Mutating a minibinder against a DUF2621 family protein

The target was a bacterial DUF2621 family protein.

Target sequence: MDWEVKTKEKFSLLISKIPVFHRHITEEAVVKKAQDLAKARNRAQVEEQDVVAAFFSEVPQAFYSMMIRLLEQAGYDYRKYGFPK

Starting binder sequence: SDEEVESKNPEELAEEIQLLVDSVDSPIDEVNRGAGPEVRREFRRLRRRIRRLYREFRRTGSREVAKQIERLAERIARRVYEVKREIAAANQ

All structures and outcomes described here were computational predictions, and none was tested by experiment.

The first mutant changed S to W at position 26, in the binder's second helix, where the serine only grazed target A62. The bottom line was far poorer predicted binding, and the starting design remained the incumbent. The mutant could not be placed reliably on the target, perhaps because the edge of the interface had no room for an indole ring.

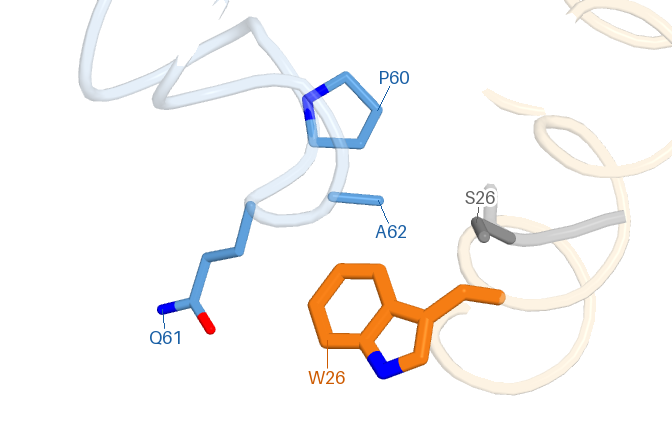
S to W at position 26 near target P60, Q61 and A62, with the old side chain in gray, the new one in orange and target residues in blue. These views use one predicted model apiece and draw its polar contacts as dashes; the discussion ignores those that don't recur across predictions.

In the same helix, L to F at position 20 replaced a leucine that rested against target F21. Introducing it was predicted to lower binding sharply, so it was dropped. The phenylalanine touched target V20 as well as F21, but binder A77 lost target F21 and binder K84 lost target E58. The larger ring probably made its extra contact at the expense of the fit elsewhere.

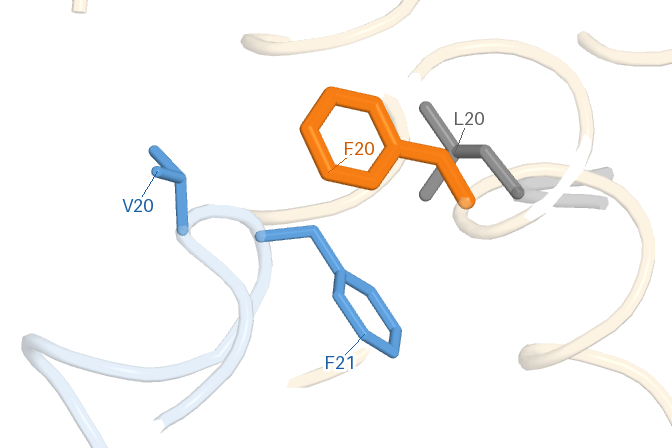
L to F at position 20, with target V20 and F21.

Binder R78, in the fourth helix, lay against target I25 and formed a salt bridge with target E28. With R to I at position 78, the predicted verdict was severe impairment, and the arginine stayed. No dependable binding arrangement emerged. Isoleucine is hydrophobic but has neither the reach nor the charge to pair with a glutamate, which may explain the loss.

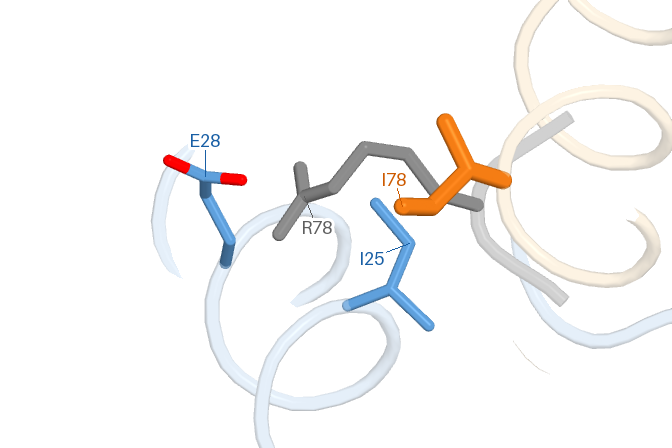
R to I at position 78, with target I25 and E28.

Y to F at position 81 removed a hydroxyl from the fourth helix. The tyrosine had nestled among target I25, T26, A29, V59 and P60 and hydrogen bonded to T26. Incorporating phenylalanine greatly reduced predicted affinity, and the incumbent stood. The binder's placement became uncertain even though the ring was retained, suggesting that the hydroxyl's hydrogen bond helped anchor this side chain.

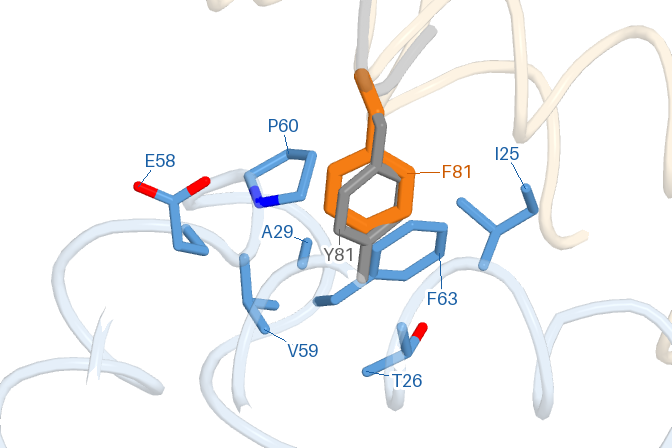
Y to F at position 81, with target I25, T26, A29, E58, V59, P60 and F63.

E to D at position 30 shortened a second-helix side chain that touched target P60 and Q61 and hydrogen bonded to the backbone of target Q61 and A62. The computed result was much poorer binding, so glutamate was kept. The complex had no trustworthy geometry. Aspartate carries the same charge with one methylene fewer, and it probably could not reach those backbone groups.

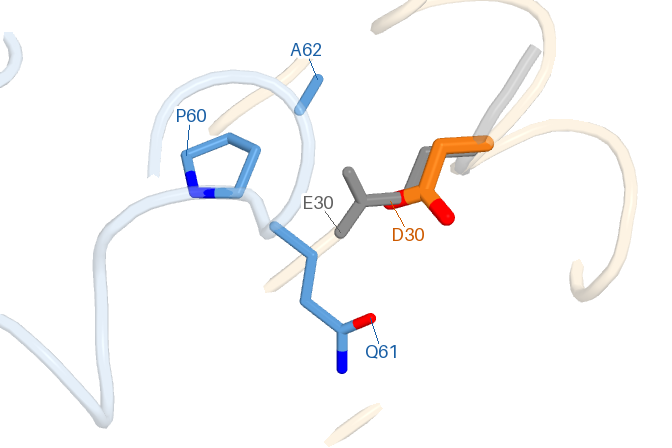
E to D at position 30, with the mutant overlaid on the incumbent's pose beside target P60, Q61 and A62.

The next mutant carried K to Y at position 84, in the fourth helix. The lysine had run along target E58, V59 and P60 and hydrogen bonded to the backbone of target S57. Introducing tyrosine lowered modelled binding by a wide margin, and it was discarded. The ring met target P60 and A62, the hydrogen bond vanished, and the binder shifted. Binder L20 moved from target F21 to V20, binder P27 moved from target A62 to F21, and binder V24 gained contact with that phenylalanine while binder S23 lost it. The rigid ring apparently could not follow the lysine's path.

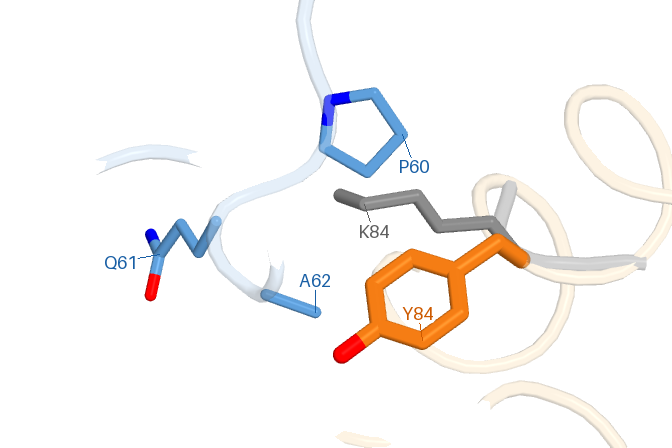
K to Y at position 84, with the incumbent overlaid on the mutant's pose beside target P60, Q61 and A62.

S to M at position 23 lengthened a second-helix residue that touched target F21. The verdict for predicted binding was impairment, and serine was retained. Methionine touched the same phenylalanine and found no new partner. The contacts did not explain the decline, although confining a long, flexible side chain can carry a cost.

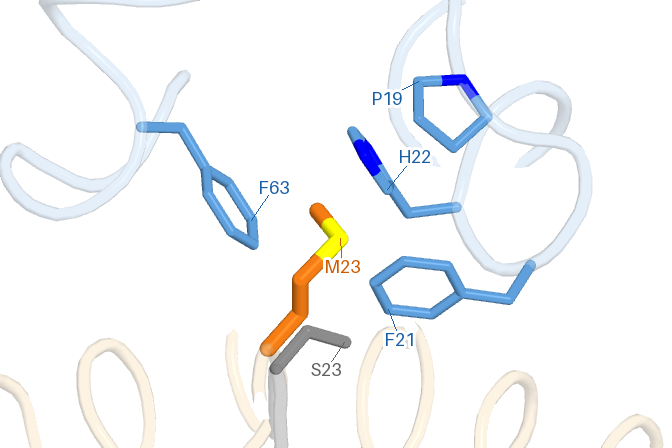
S to M at position 23, with target P19, F21, H22 and F63.

R to W at position 78 again replaced the arginine that contacted target I25 and paired with target E28. Incorporating tryptophan was expected to reduce affinity greatly, leaving the incumbent in place. This mutant had no convincing docked position. An aliphatic and an aromatic replacement had now fared alike, which pointed to the salt bridge as the likely missing piece.

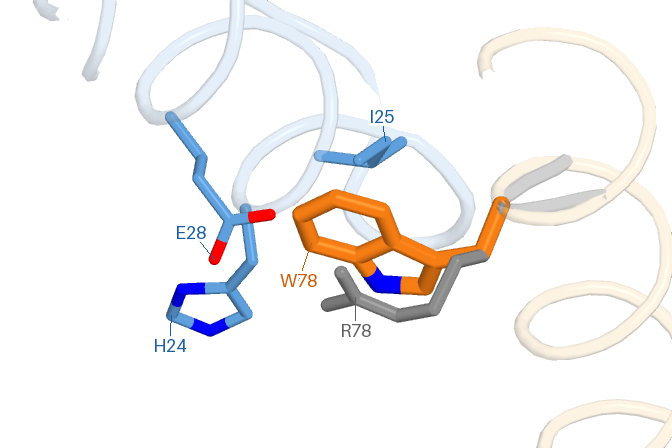
R to W at position 78, with the mutant overlaid on the incumbent's pose beside target H24, I25 and E28.

S to A at position 26 took the hydroxyl off the serine that skimmed target A62. The upshot was improved predicted binding, and this mutant became the incumbent. Alanine made equally marginal contact with A62, so no new interaction accounted for the gain. It favors a helix more than serine does and may have steadied this stretch without the bulk of tryptophan.

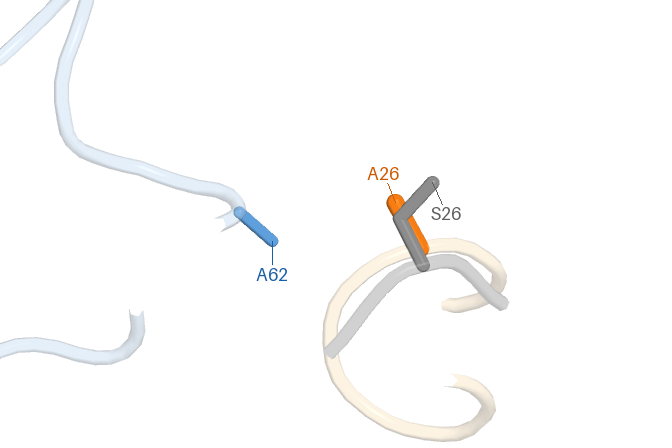
S to A at position 26, with target A62.

On that background, A to L at position 77 enlarged a fourth-helix residue that sat against target F21 and H22. Introducing leucine was predicted to raise binding, and the double mutant took over as incumbent. The leucine contacted target F21 and F63. Binder Y81 also gained packing and a hydrogen bond with target H22, while binder A73 lost touch with target F21. Leucine plausibly filled a hydrophobic space between the two target phenylalanines that alanine was too short to span.

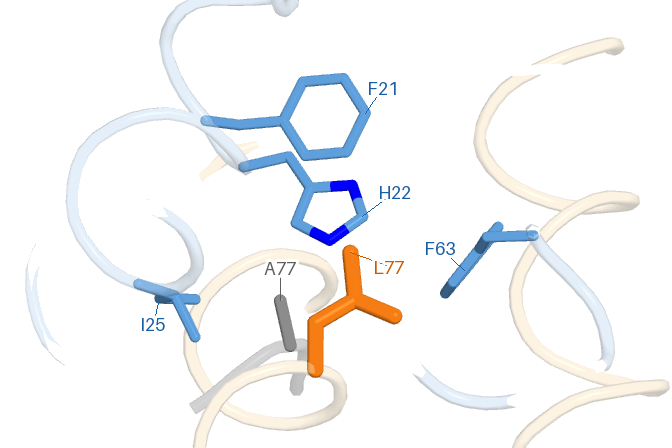
A to L at position 77, with target F21, H22, I25 and F63.

K to H at position 84 exchanged the lysine that bonded to the backbone of target S57 and lay along target E58, V59 and P60. The computed verdict was essentially no change, so the incumbent kept its lysine. Histidine preserved all of those interactions, and binder V80 gained contact with target P60. Taken with the tyrosine mutant, this suggested that reaching the target backbone mattered more than a full positive charge.

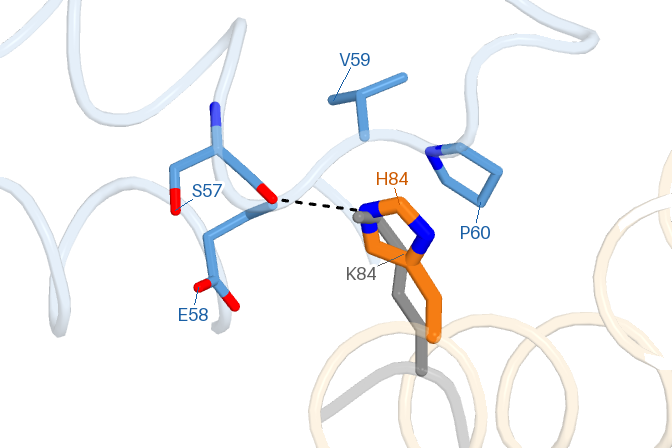
K to H at position 84, with target S57, E58, V59 and P60.

Binder E74, in the fourth helix, leaned against target F21 in the incumbent. Incorporating E to D at position 74 cut predicted affinity steeply, and the mutation was set aside. Aspartate scarcely reached F21, and binder Y81 lost both its packing and its hydrogen bond with target H22. The extra methylene of glutamate probably supplied a surface for the target's ring and helped keep the neighboring contacts aligned.

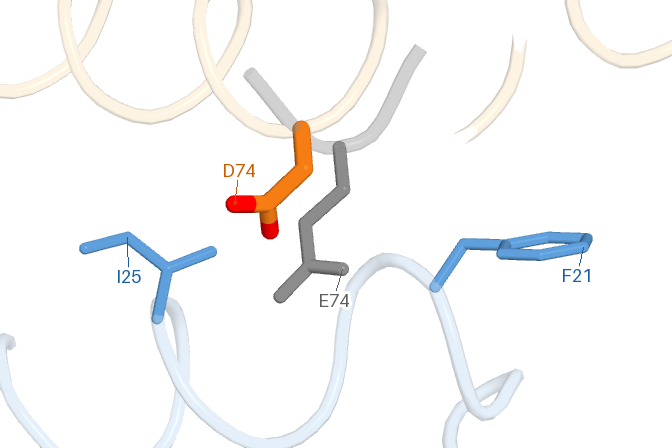
E to D at position 74, with target F21 and I25.

E to F at position 30 put an aromatic ring in place of the glutamate that touched target P60 and Q61 and bonded to the backbone of target Q61 and A62. The prediction came down to far poorer binding, and the incumbent held. No reliable complex was obtained. Phenylalanine cannot make those hydrogen bonds, so this site seemed to need an acceptor as well as sufficient length.

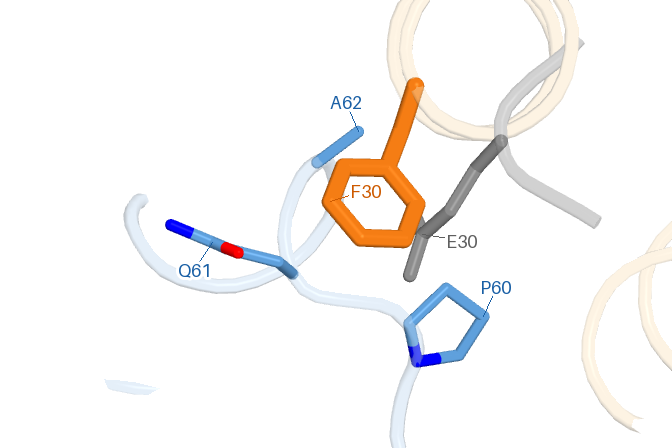
E to F at position 30, with target P60, Q61 and A62.

Binder P27, in the second helix, fitted against target A62 and F63. Introducing P to W at position 27 was predicted to lower binding drastically, and proline stayed. The mutant's position on the target was left unresolved. Tryptophan may have been too large for this close approach, or removing proline may have altered the local backbone shape.

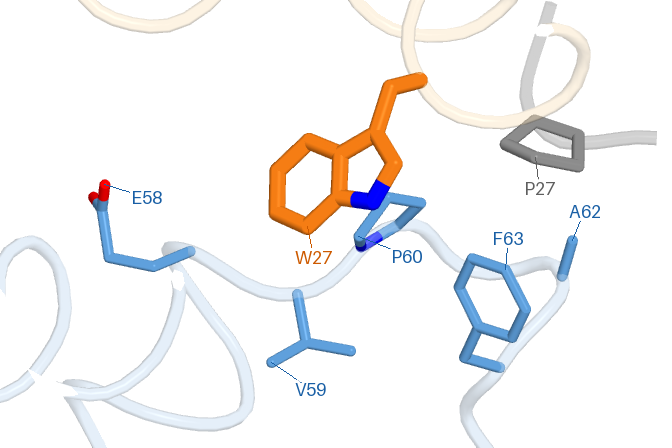
P to W at position 27, with target E58, V59, P60, A62 and F63.

E to S at position 4 altered the first helix, where the glutamate lightly brushed target V20. Predicted binding was judged about the same, and the mutation was not carried forward. Serine made no consistent contact with the target, which implied that the glutamate's contact had contributed little.

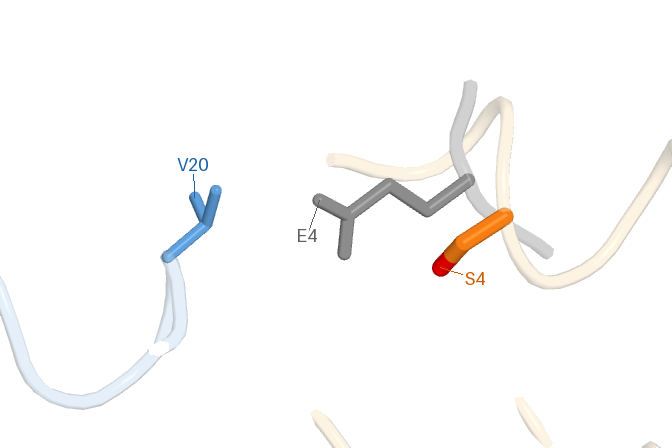
E to S at position 4, with target V20.

P to D at position 27 placed a small acidic residue where proline had met target A62 and F63. Incorporating it brought a large drop in expected affinity, and the incumbent was unchanged. The binder found no well-defined seat on the target. A charge was probably unwelcome on this nonpolar patch, though the loss of proline's particular shape could account for both mutants at this position.

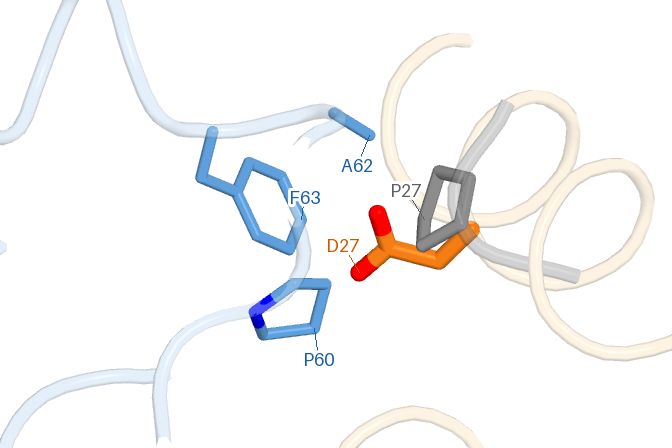
P to D at position 27, with the mutant overlaid on the incumbent's pose beside target P60, A62 and F63.

L to A at position 20 trimmed the leucine that rested against target F21. The bottom line was improved predicted binding, and the mutation joined those at positions 26 and 77 in a new incumbent. Alanine still touched F21. Binder L19 gained target P19 and F21, and binder S23 picked up target F21, while binder K84 lost target E58. Given the opposite effect of phenylalanine here, a smaller side chain probably let the target loop settle closer to the second helix.

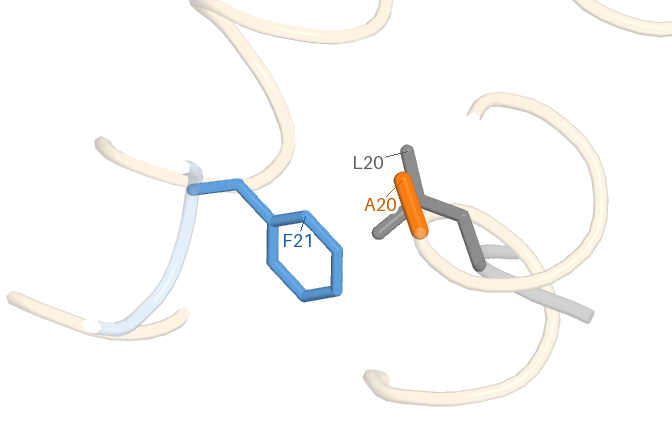
L to A at position 20, with target F21.

S to R at position 1 changed the loop residue at the binder's N terminus, which made only glancing contact with target V20. Introducing arginine was predicted to leave binding much as it was, so serine remained. The arginine also did no more than graze V20, and the position was probably too peripheral to matter.

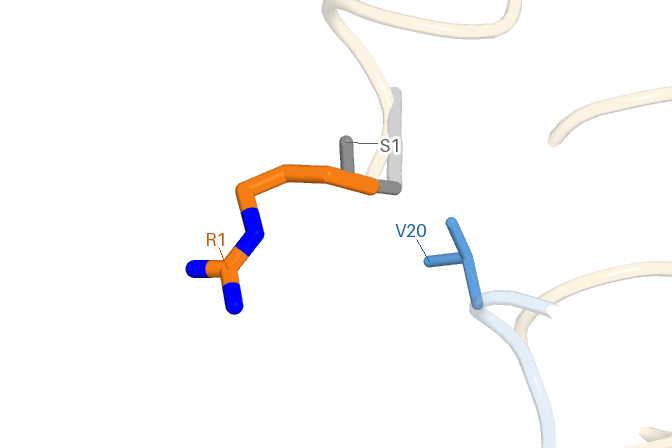
S to R at position 1, with target V20.

The best design overall combined L to A at position 20, S to A at position 26 and A to L at position 77, and its predicted binding was far better than that of the starting design.

Final binder sequence: SDEEVESKNPEELAEEIQLAVDSVDAPIDEVNRGAGPEVRREFRRLRRRIRRLYREFRRTGSREVAKQIERLAERILRRVYEVKREIAAANQ

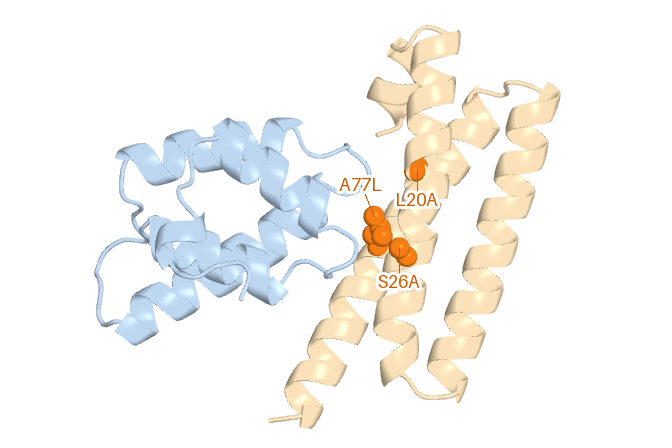
The whole final complex, with the target in pale blue, the binder in pale orange and side chains that differ from the start as orange spheres.

The predictions favored a binder whose second and fourth helices fitted closely around target F21 and the target loop from V59 to F63. Side-chain size had to suit each site. On the binder, that meant alanine at positions 20 and 26, serine over methionine at 23, proline at 27, and a leucine at 77 long enough to reach both target F21 and F63.

They also favored polar groups with the reach to meet their partners: binder E30 for the backbone of target Q61 and A62, binder R78 for target E28, and binder Y81, hydroxyl included, for target H22 and T26. Lysine or histidine at binder position 84 served for the backbone of target S57, and glutamate at 74 offered packing to target F21 and I25. Binder R85 paired with target E58 in the final design but was never varied, while the mutations at binder positions 1 and 4 made little difference. The changes to avoid, according to the predictions, were large aromatic rings at binder positions 20, 26, 27 and 30, tyrosine at 84, aspartate at 27, 30 or 74, hydrophobic replacements at 78, and loss of the hydroxyl at 81.